# Mutating a nanobody against PqqD

A tyrosine on a strand of coenzyme PQQ synthesis protein D (PqqD) sits in the middle of the site this nanobody covers, within reach of both CDR1 and CDR3. This PqqD comes from the unclassified Parcubacteria group, and the sequence may be a single domain.

Target sequence: MSKTRPLIDDKKAKIGKSSLFKKTDEGLFVVNLKTGLYYTINGSGEHIWLAIKKGKKPRQIVKDLAKRFRIKIEKAEREVVSYLEKLEKEKLIIRCR

Starting nanobody: QVQLQESGGGLVQAGDSLRLSCAASGRTFGINAMGWFRQAPGKEREFVAASNSSTLYADSVKGRFTISRNNAKNTVYLQMNSLKPEDTAVYYCVAWLKIASSDPLSPNRQAYWGQGTQVTVSS

Here is the predicted structure of the unmutated complex.
Amino acid sequence: MSKTRPLIDDKKAKIGKSSLFKKTDEGLFVVNLKTGLYYTINGSGEHIWLAIKKGKKPRQIVKDLAKRFRIKIEKAEREVVSYLEKLEKEKLIIRCR
Amino acid sequence: QVQLQESGGGLVQAGDSLRLSCAASGRTFGINAMGWFRQAPGKEREFVAASNSSTLYADSVKGRFTISRNNAKNTVYLQMNSLKPEDTAVYYCVAWLKIASSDPLSPNRQAYWGQGTQVTVSS
């Protein structure tokens, strides 16, 4: 028996103050100033990150991702939800609550 | 395991320049980026600069500090110009290895830290 997938939380996310980033030819070069870890964010992750920076809500990010990468809306939603959770766990973004 | 050896620290006057070096040895295969953090007495460690295919600087050092890297020697440099007393700190080298993973945000990324080199800037 499969679980019902939760609806996406549509409250805005923000780039955390501890996230220093720069766009490069290979994607985003990101450093977490608190942990000292670095990240290279590219592909769909880069599009999600830049949409967060522009202040887009998660449902809008899902629609944009699905169109841009020509994937089904349900797959785009799973990717956005998963990526936002990972970004928050790494303390790279702040979720409005 | 990666070992990092910093050098080039010392006592200088405000306005002087200083160049730090950090050489990585041991299992250096897969070093993806190198960088510098610093820690002043009584303060938390703070980011200074990092280099991979591009560079990233803390706002407090932009225009004064330059990071560069010699990948063939697995060595990173920090050129510090126009030094201020506020730059007084122990400077730590860091090397980041890319661990094979399908998730680039995986917490399995591994960082190696040097022992630090003291930079003291007197007024």

Numbering runs sequentially along each chain and follows no antibody scheme. All structures and outcomes here are computed, not measured, with binding judged by how a model rates the interface.

The tyrosine is target Tyr38, initially contacted by binder Asn32, Ala33 and Trp96. CDR2 and the framework cover a strand patch around target Leu20, Phe29 and Val31, while CDR3 reaches a helix bearing target Tyr83 and Lys86. Each mutant is compared with its parent, the best design so far. Mutations are always in the binder, and the residues they contact are the target's.

## Ala58 to Lys, Leu105 to Ala

Ala58 in CDR2 grazes target Leu20, while Leu105 in CDR3 nestles among Tyr39, Ile41, Tyr83, Lys86 and Leu87. What comes of lengthening one and trimming the other?

The pair is predicted to be tolerated, and the parent stays. Lys58 still only grazes Leu20, and Ala105 keeps just Tyr83 and Lys86. Filling this pocket seems optional in the starting design.

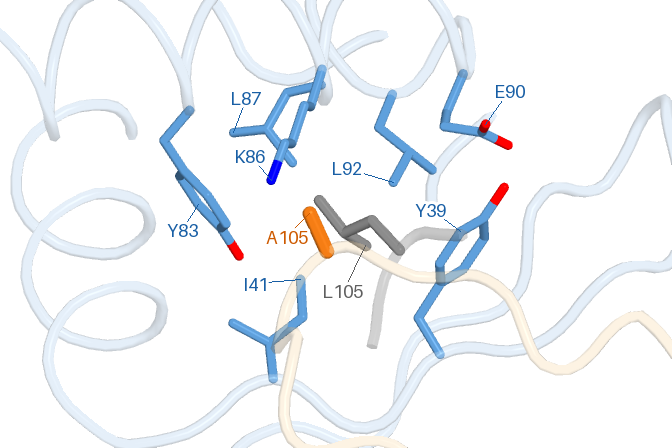
Leu105 to Ala near Tyr39, Ile41, Tyr83 and Lys86, with the old side chain gray, the new one orange and target residues blue. Only one of the repeated predictions is pictured each time, with dashes for its possible hydrogen bonds; only those that persist from model to model count as bonds in the text.

## Asn52 to Gly, Leu105 to Ile

Asn52 in CDR2 rests on target Phe29, and Leu105 occupies its pocket. How do glycine and a leucine isomer fare?

The mutant scores level with the parent and is set aside. Ile105 keeps the pocket contacts, and binder Pro107 gains target Glu90. Gly52 and binder Ala50 loosen from Phe29, so gains and losses may cancel.

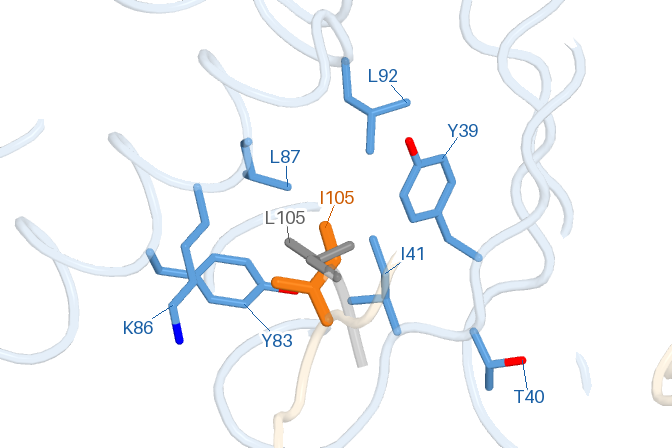
Leu105 to Ile among target Tyr39, Ile41, Tyr83 and Leu87.

## Ser53 to Arg, Leu56 to Ile

In CDR2, Ser53 skims target Thr24 and Glu26, and Leu56 lies against Leu20, Phe21, Phe29 and Val31. What do a charge and a shifted branch do?

Predicted binding is about unchanged, so the parent remains. Arg53 forms a salt bridge with Glu26, but Ile56 rests only on Lys22 and Phe29. The bridge may offset poorer hydrophobic coverage.

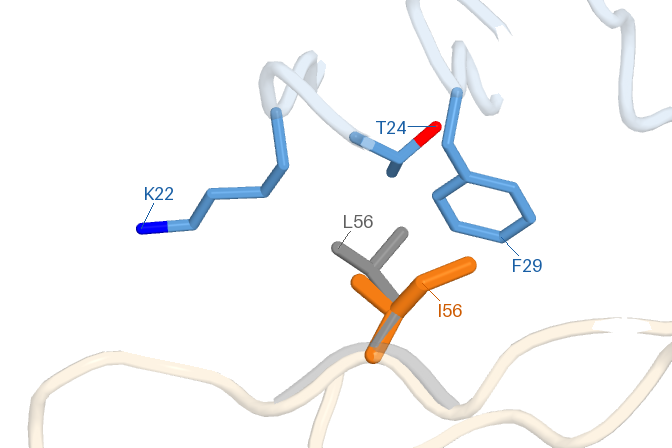
Leu56 to Ile near target Lys22, Thr24 and Phe29, with the old binder overlaid on the new pose.

## Gln110 to Glu

Gln110 in CDR3 has no lasting contact with the target. Does a negative charge here register?

The model sees essentially no difference, and the mutation is dropped. Glu110 finds no steady partner either.

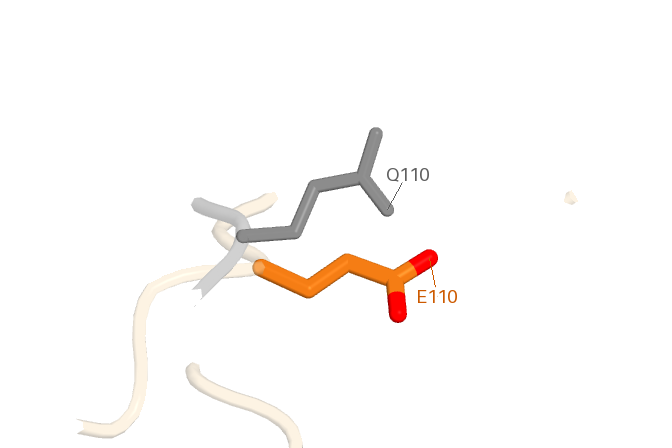
Gln110 to Glu, with no target residue close enough to draw.

## Pro104 to Ser, Leu105 to Phe

Pro104 in CDR3 brushes target Thr40, next to Leu105 in the pocket. How does a more flexible backbone combine with an aromatic ring?

Both are predicted to be tolerated together, leaving the parent in place. Phe105 meets the same residues as leucine, and Ser104 makes only glancing contacts around Asn42. The pocket appears to accept varied nonpolar shapes.

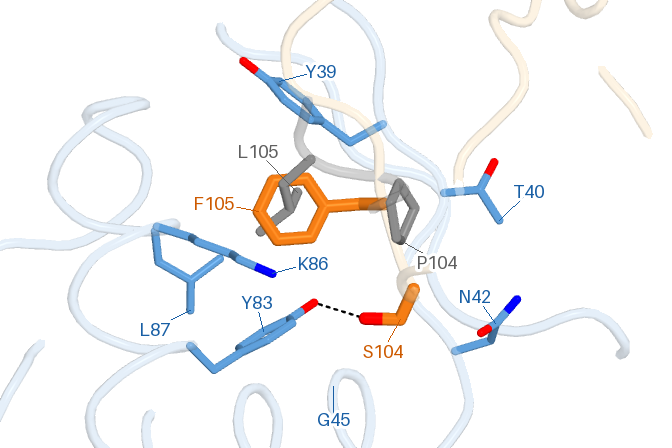
Leu105 to Phe and Pro104 to Ser near target Tyr39, Asn42 and Tyr83.

## Ser54 to Ala, Pro104 to Thr, Ser106 to Thr, Ala111 to Arg

Ser54 in CDR2 rests on target Thr24. In CDR3, Pro104 brushes Thr40, while Ser106 and Ala111 have no steady partners. What happens when they change together?

This mutant is expected to be a stronger binder and becomes the parent. Thr104 and Thr106 make backbone-to-backbone hydrogen bonds with Asn42 and Thr40, and Thr104 also bonds to Tyr83. Arg111 bonds to the backbone of Thr35 and Gly36, and Ala54 shifts to Lys22. Binder Asp103 loses its salt bridge to target Lys86. Pairing along the target's strand plausibly outweighs that loss, though no single mutation can be credited.

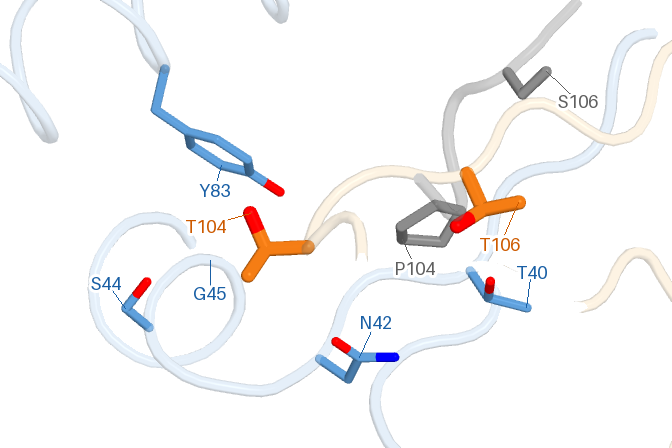
Pro104 to Thr and Ser106 to Thr beside target Thr40, Asn42 and Tyr83, with the old binder overlaid on the new pose.

## Ser53 to Arg, Asn108 to Ser

Ser53 now skims target Thr24 and Asp25, and Asn108 in CDR3 lies against Tyr38, paired with its backbone. How does this combination compare?

It scores above the parent, and both mutations carry forward. Arg53 forms salt bridges with Asp25 and Glu26, while Ser108 preserves the Tyr38 contacts and binder Arg109 leaves target Leu37. Matching the acidic loop may help, but arginine is not tested alone.

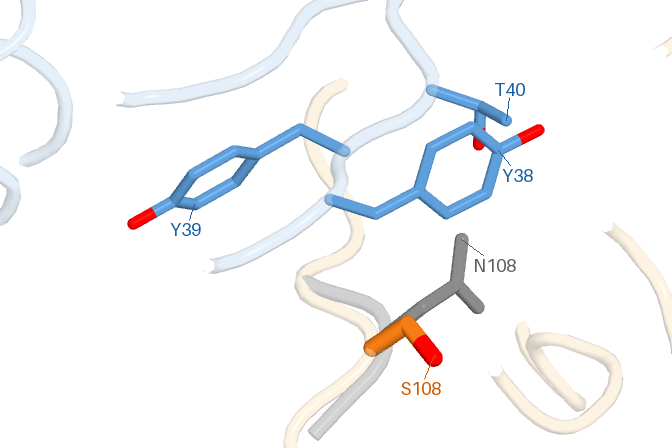
Asn108 to Ser beside target Tyr38, Tyr39 and Thr40.

## Leu56 to Ser, Arg109 to Glu

Leu56 covers target Leu20, Phe21, Lys22, Phe29 and Val31, and Arg109 in CDR3 forms a salt bridge with Glu90. What follows from a small polar residue and a reversed charge?

The mutant is far less likely to bind, by the model, and is discarded. No reliable pose emerges. Lost hydrophobic burial, repulsion from Glu90, or both could be responsible.

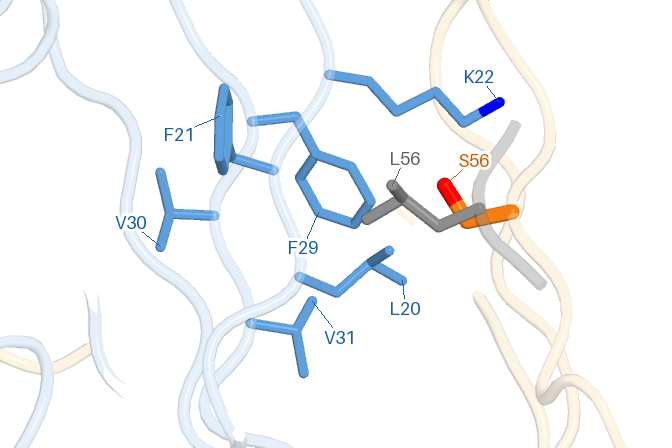
Leu56 to Ser near target Leu20, Phe21, Phe29 and Val31.

## Leu56 to Glu, Arg109 to Lys

The same residues change, Leu56 on the strand patch and Arg109 opposite target Glu90. What if 56 turns acidic while 109 stays positive?

The pair is predicted to be severely damaging, again without a dependable pose, and the parent stays. Because lysine retains the charge, suspicion falls mainly on placing a polar group against the hydrophobic patch.

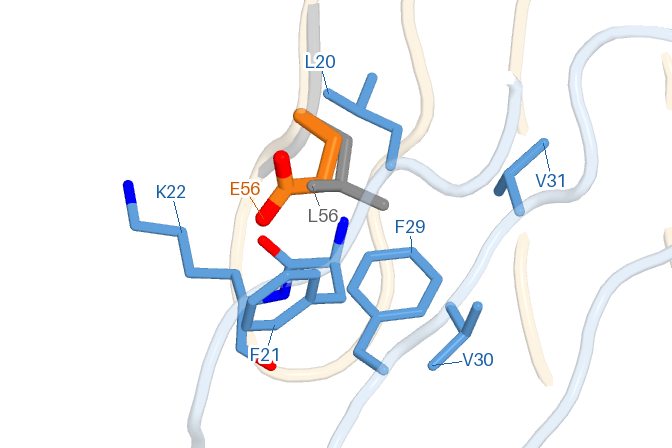
Leu56 to Glu near target Leu20, Phe21, Phe29 and Val31, with the mutant overlaid on the parent's pose.

## Asn52 to Gly

Asn52 rests on target Phe29 and now hydrogen bonds to Tyr38. What does removing its side chain do in this parent?

The result is expected to be a much stronger binder, and it becomes the parent. Gly52 hardly reaches Tyr38, but binder Arg53 and Ala54 settle onto Phe29, and binder Thr55 gains a backbone hydrogen bond to Lys22. Binder Asn32 loses its hold on Tyr38, and Arg53 its bridge to Asp25.

Glycine probably lets CDR2 reseat. It brought no gain earlier alongside Ile105, so the benefit seems to depend on the rest of the sequence.

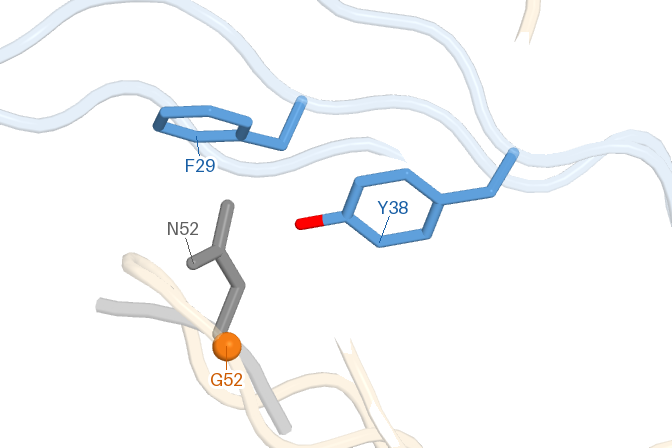
Asn52 to Gly beside target Phe29 and Tyr38.

## Asn32 to Ile, Thr104 to Asp, Leu105 to Ser, Thr106 to Ile

Asn32 in CDR1 grazes target Tyr38 and Thr40. Thr104 and Thr106 pair with the backbone of Asn42 and Thr40, flanking Leu105 in its pocket. How does this rearrangement of polar and nonpolar groups fare?

It scores below the parent and is dropped. Ile32 meets Tyr38, Asp104 bridges to Lys86, Ser105 bonds to Tyr83, and Ile106 moves against Tyr39 and the helix. Yet the backbone pairing at binder 104, 106 and 108 disappears, which likely costs more than these contacts return.

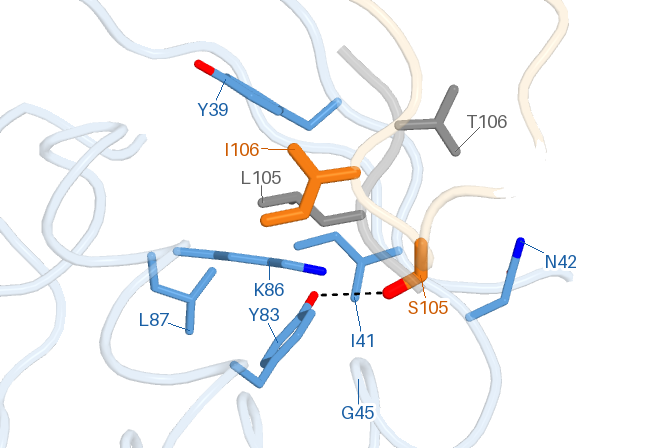
Leu105 to Ser and Thr106 to Ile near target Tyr39, Tyr83 and Lys86.

## Asn32 to Trp, Thr106 to Lys

Asn32 sits lightly by target Tyr38, and Thr106 pairs with Thr40. How are larger side chains received?

The model expects a weaker binder, so the parent stands. Trp32 rests on Tyr38 and Lys106 keeps the backbone bond, although binder Thr104 loses its packing against Tyr83. These modest shifts do not clearly explain the decline.

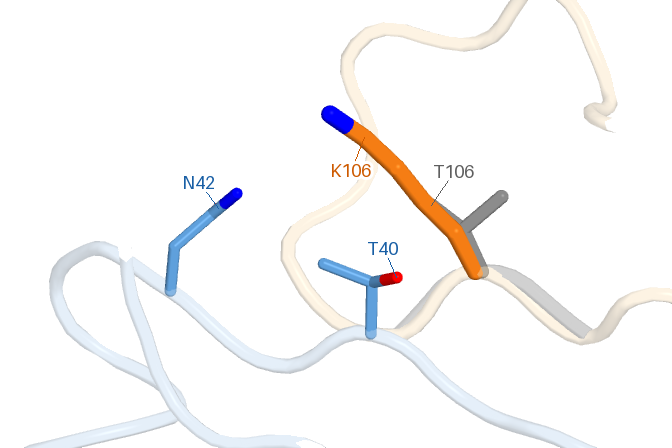
Thr106 to Lys beside target Thr40 and Asn42.

## Ala54 to Val, Tyr57 to Leu

In CDR2, Ala54 contacts target Lys22 and Phe29, and Tyr57 grazes Leu20. What does enlarging one and shrinking the other achieve?

The pair is predicted to be damaging and is not kept. Val54 adds Thr24, Leu57 still grazes Leu20, and binder Leu56 gains Val31. The contacts offer no explanation, a reminder that touching more need not score better.

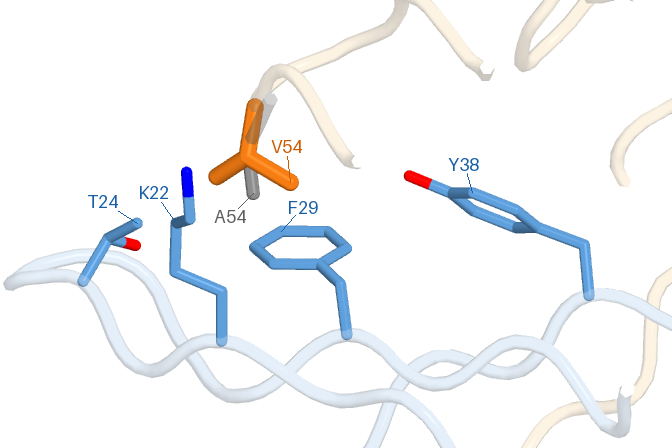
Ala54 to Val near target Lys22, Thr24 and Phe29.

## Leu56 to Val, Tyr57 to Leu

Leu56 now lies on target Leu20, Phe21 and Lys22, with Tyr57 at the edge of Leu20. What if both shrink but stay hydrophobic?

This mutant scores far below the parent, which remains. Val56 reaches only Leu20, Leu57 still grazes it, and binder Thr55 loses its bond to Lys22. Valine may be too short, though losing Tyr57 could contribute.

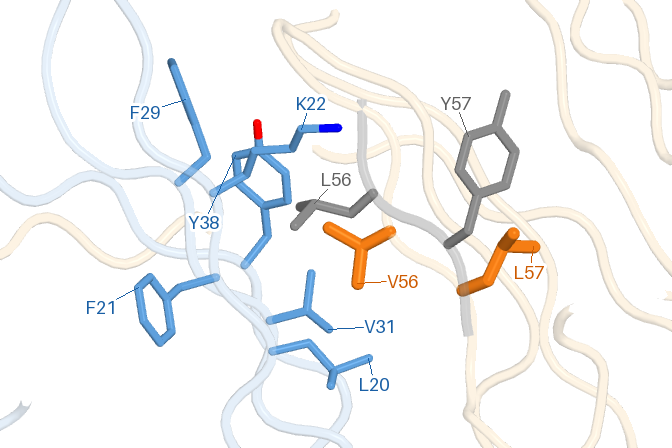
Leu56 to Val and Tyr57 to Leu near target Leu20, Phe21 and Lys22.

## Lys98 to Arg, Gln110 to Glu

Neither CDR3 residue makes steady contact with the target. Does changing both matter?

The pair is predicted to be advantageous and carries forward. Neither new residue has a steady partner, so contacts cannot account for the gain. Glu110 alone was neutral earlier, leaving Arg98, the combination or the changed parent as possible causes.

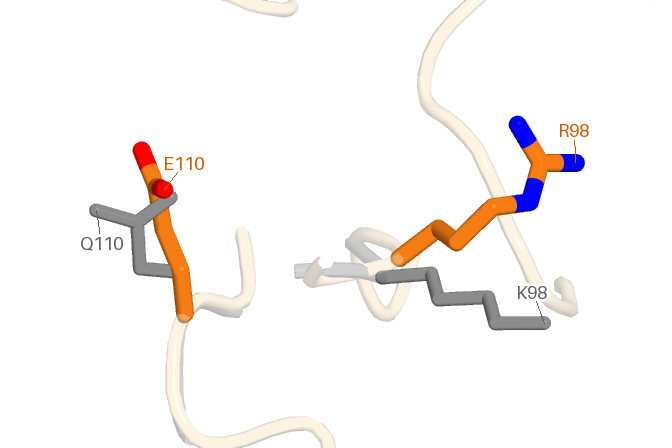
Lys98 to Arg and Gln110 to Glu, with no target residue close enough to draw.

## Ala33 to Leu, Ala54 to Leu

Ala33 in CDR1 sits against target Tyr38, and Ala54 against Lys22 and Phe29. How do leucines fit?

By the model, the mutant is much less likely to bind, and the parent stays. Binder Leu33 contacts Phe29 instead of Tyr38, while Leu54 keeps alanine's partners. Binder Leu56 trades Phe21 and Lys22 for Val31, suggesting that added bulk displaces CDR2.

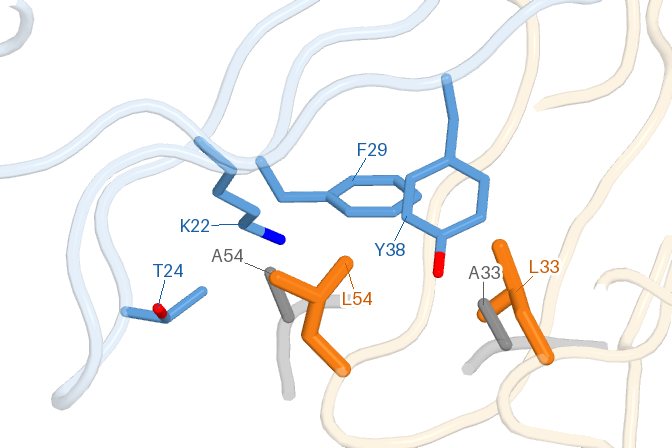
Ala54 to Leu and Ala33 to Leu near target Lys22, Phe29 and Tyr38.

## Ile99 to Ser, Thr104 to Asn

Ile99 in CDR3 has no steady target partner, whereas Thr104 contacts and bonds to Asn42 and Tyr83. What do serine and asparagine change?

The model expects a stronger binder, and this becomes the parent. Asn104 keeps the backbone bonds, adds hydrogen bonds to Ser44 and Lys86, and rests on Gly45. Binder Asp103 regains Lys86, and binder Arg53 bonds to Thr40. The amide seems suited to these polar surroundings, although Ser99, still without a partner, may help indirectly.

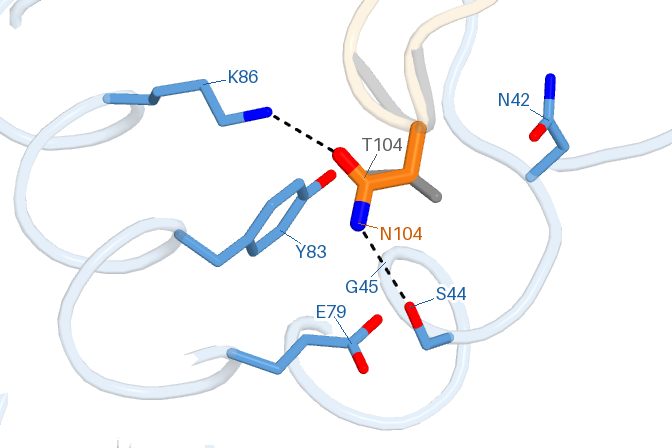
Thr104 to Asn among target Asn42, Ser44, Tyr83 and Lys86.

## Asp103 to Arg, Ser108 to Ala

Asp103 in CDR3 forms a salt bridge with target Lys86, and Ser108 pairs with Tyr38. What follows from reversing a charge and removing a hydroxyl?

A weaker binder is predicted, and the parent is retained. Ala108 keeps the Tyr38 contacts, but Arg103 merely brushes Asn42, and binder Asn104 also loses Lys86. A positive charge near that lysine is the likelier cause.

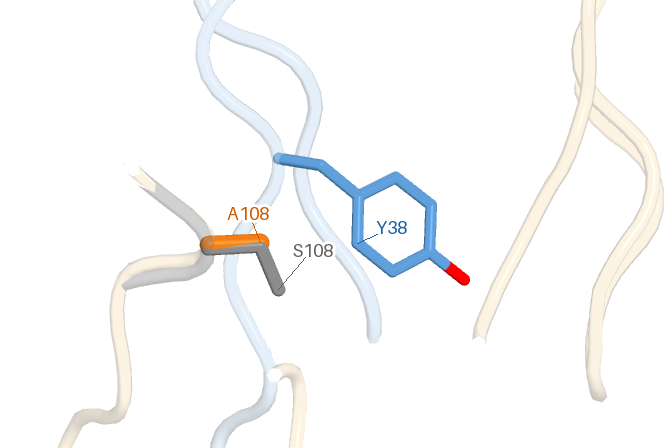
Ser108 to Ala beside target Tyr38.

## Ala54 to Ser, Asn104 to Ser, Leu105 to Ile, Ser108 to Asn

Ala54 rests on target Phe29, Asn104 bonds to Asn42, Ser44, Tyr83 and Lys86, Leu105 fills its pocket, and Ser108 pairs with Tyr38. How do these conservative swaps add up?

Together they score far below the parent and are discarded. Ser54 and Asn108 keep their partners, but Ser104 retains only the Asn42 backbone bond, and Ile105 loses Leu87. A weakened hold on the helix is a plausible reason, though no mutation is isolated.

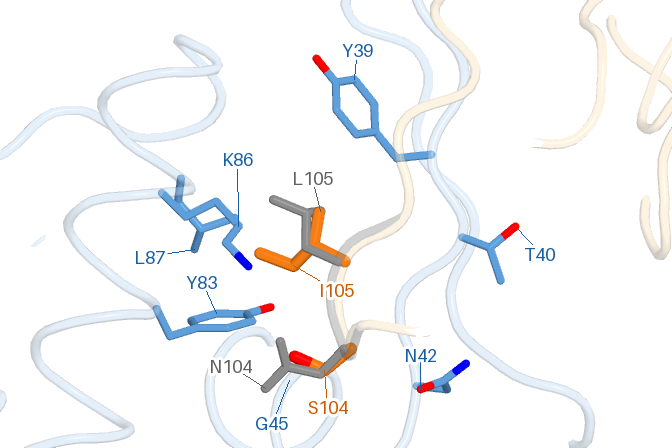
Leu105 to Ile and Asn104 to Ser near target Asn42, Tyr83, Lys86 and Leu87.

## What PqqD asks of a binder

The best design is the parent formed by Ile99 to Ser and Thr104 to Asn. It scores far above the start, with a confidently predicted interface.

Final nanobody: QVQLQESGGGLVQAGDSLRLSCAASGRTFGINAMGWFRQAPGKEREFVAASGRATLYADSVKGRFTISRNNAKNTVYLQMNSLKPEDTAVYYCVAWLRSASSDNLTPSRERYWGQGTQVTVSS

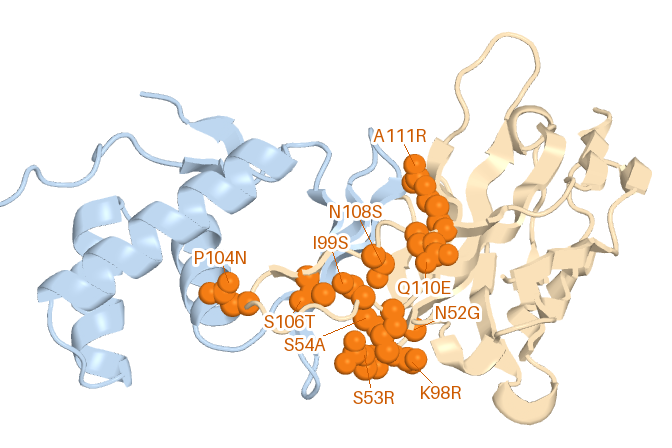
The whole final complex, with the target pale blue, the binder pale orange and side chains that differ from the start as orange spheres.

The predictions favor a CDR3 whose backbone, at binder 104, 106 and 108, pairs with target Asn42, Thr40 and Tyr38. Asparagine at 104 extends the hydrogen bonding to Ser44 and Lys86. The neighboring pocket holds Leu105, although the starting design tolerates other nonpolar residues there. Charges are complementary: binder Asp103 faces target Lys86, and binder Arg109 faces Glu90. Binder Arg111 bonds to the target backbone at Thr35 and Gly36.

In CDR2, the predictions favor glycine at 52, arginine at 53 near target Glu26, alanine at 54 against Phe29, and leucine at 56 on the hydrophobic strand patch. They disfavor mutants with polar or shorter residues at 56, extra bulk at 32, 33 or 54, leucine at 57, a positive charge at 103, or broken backbone pairing, though each of these is seen only alongside other changes.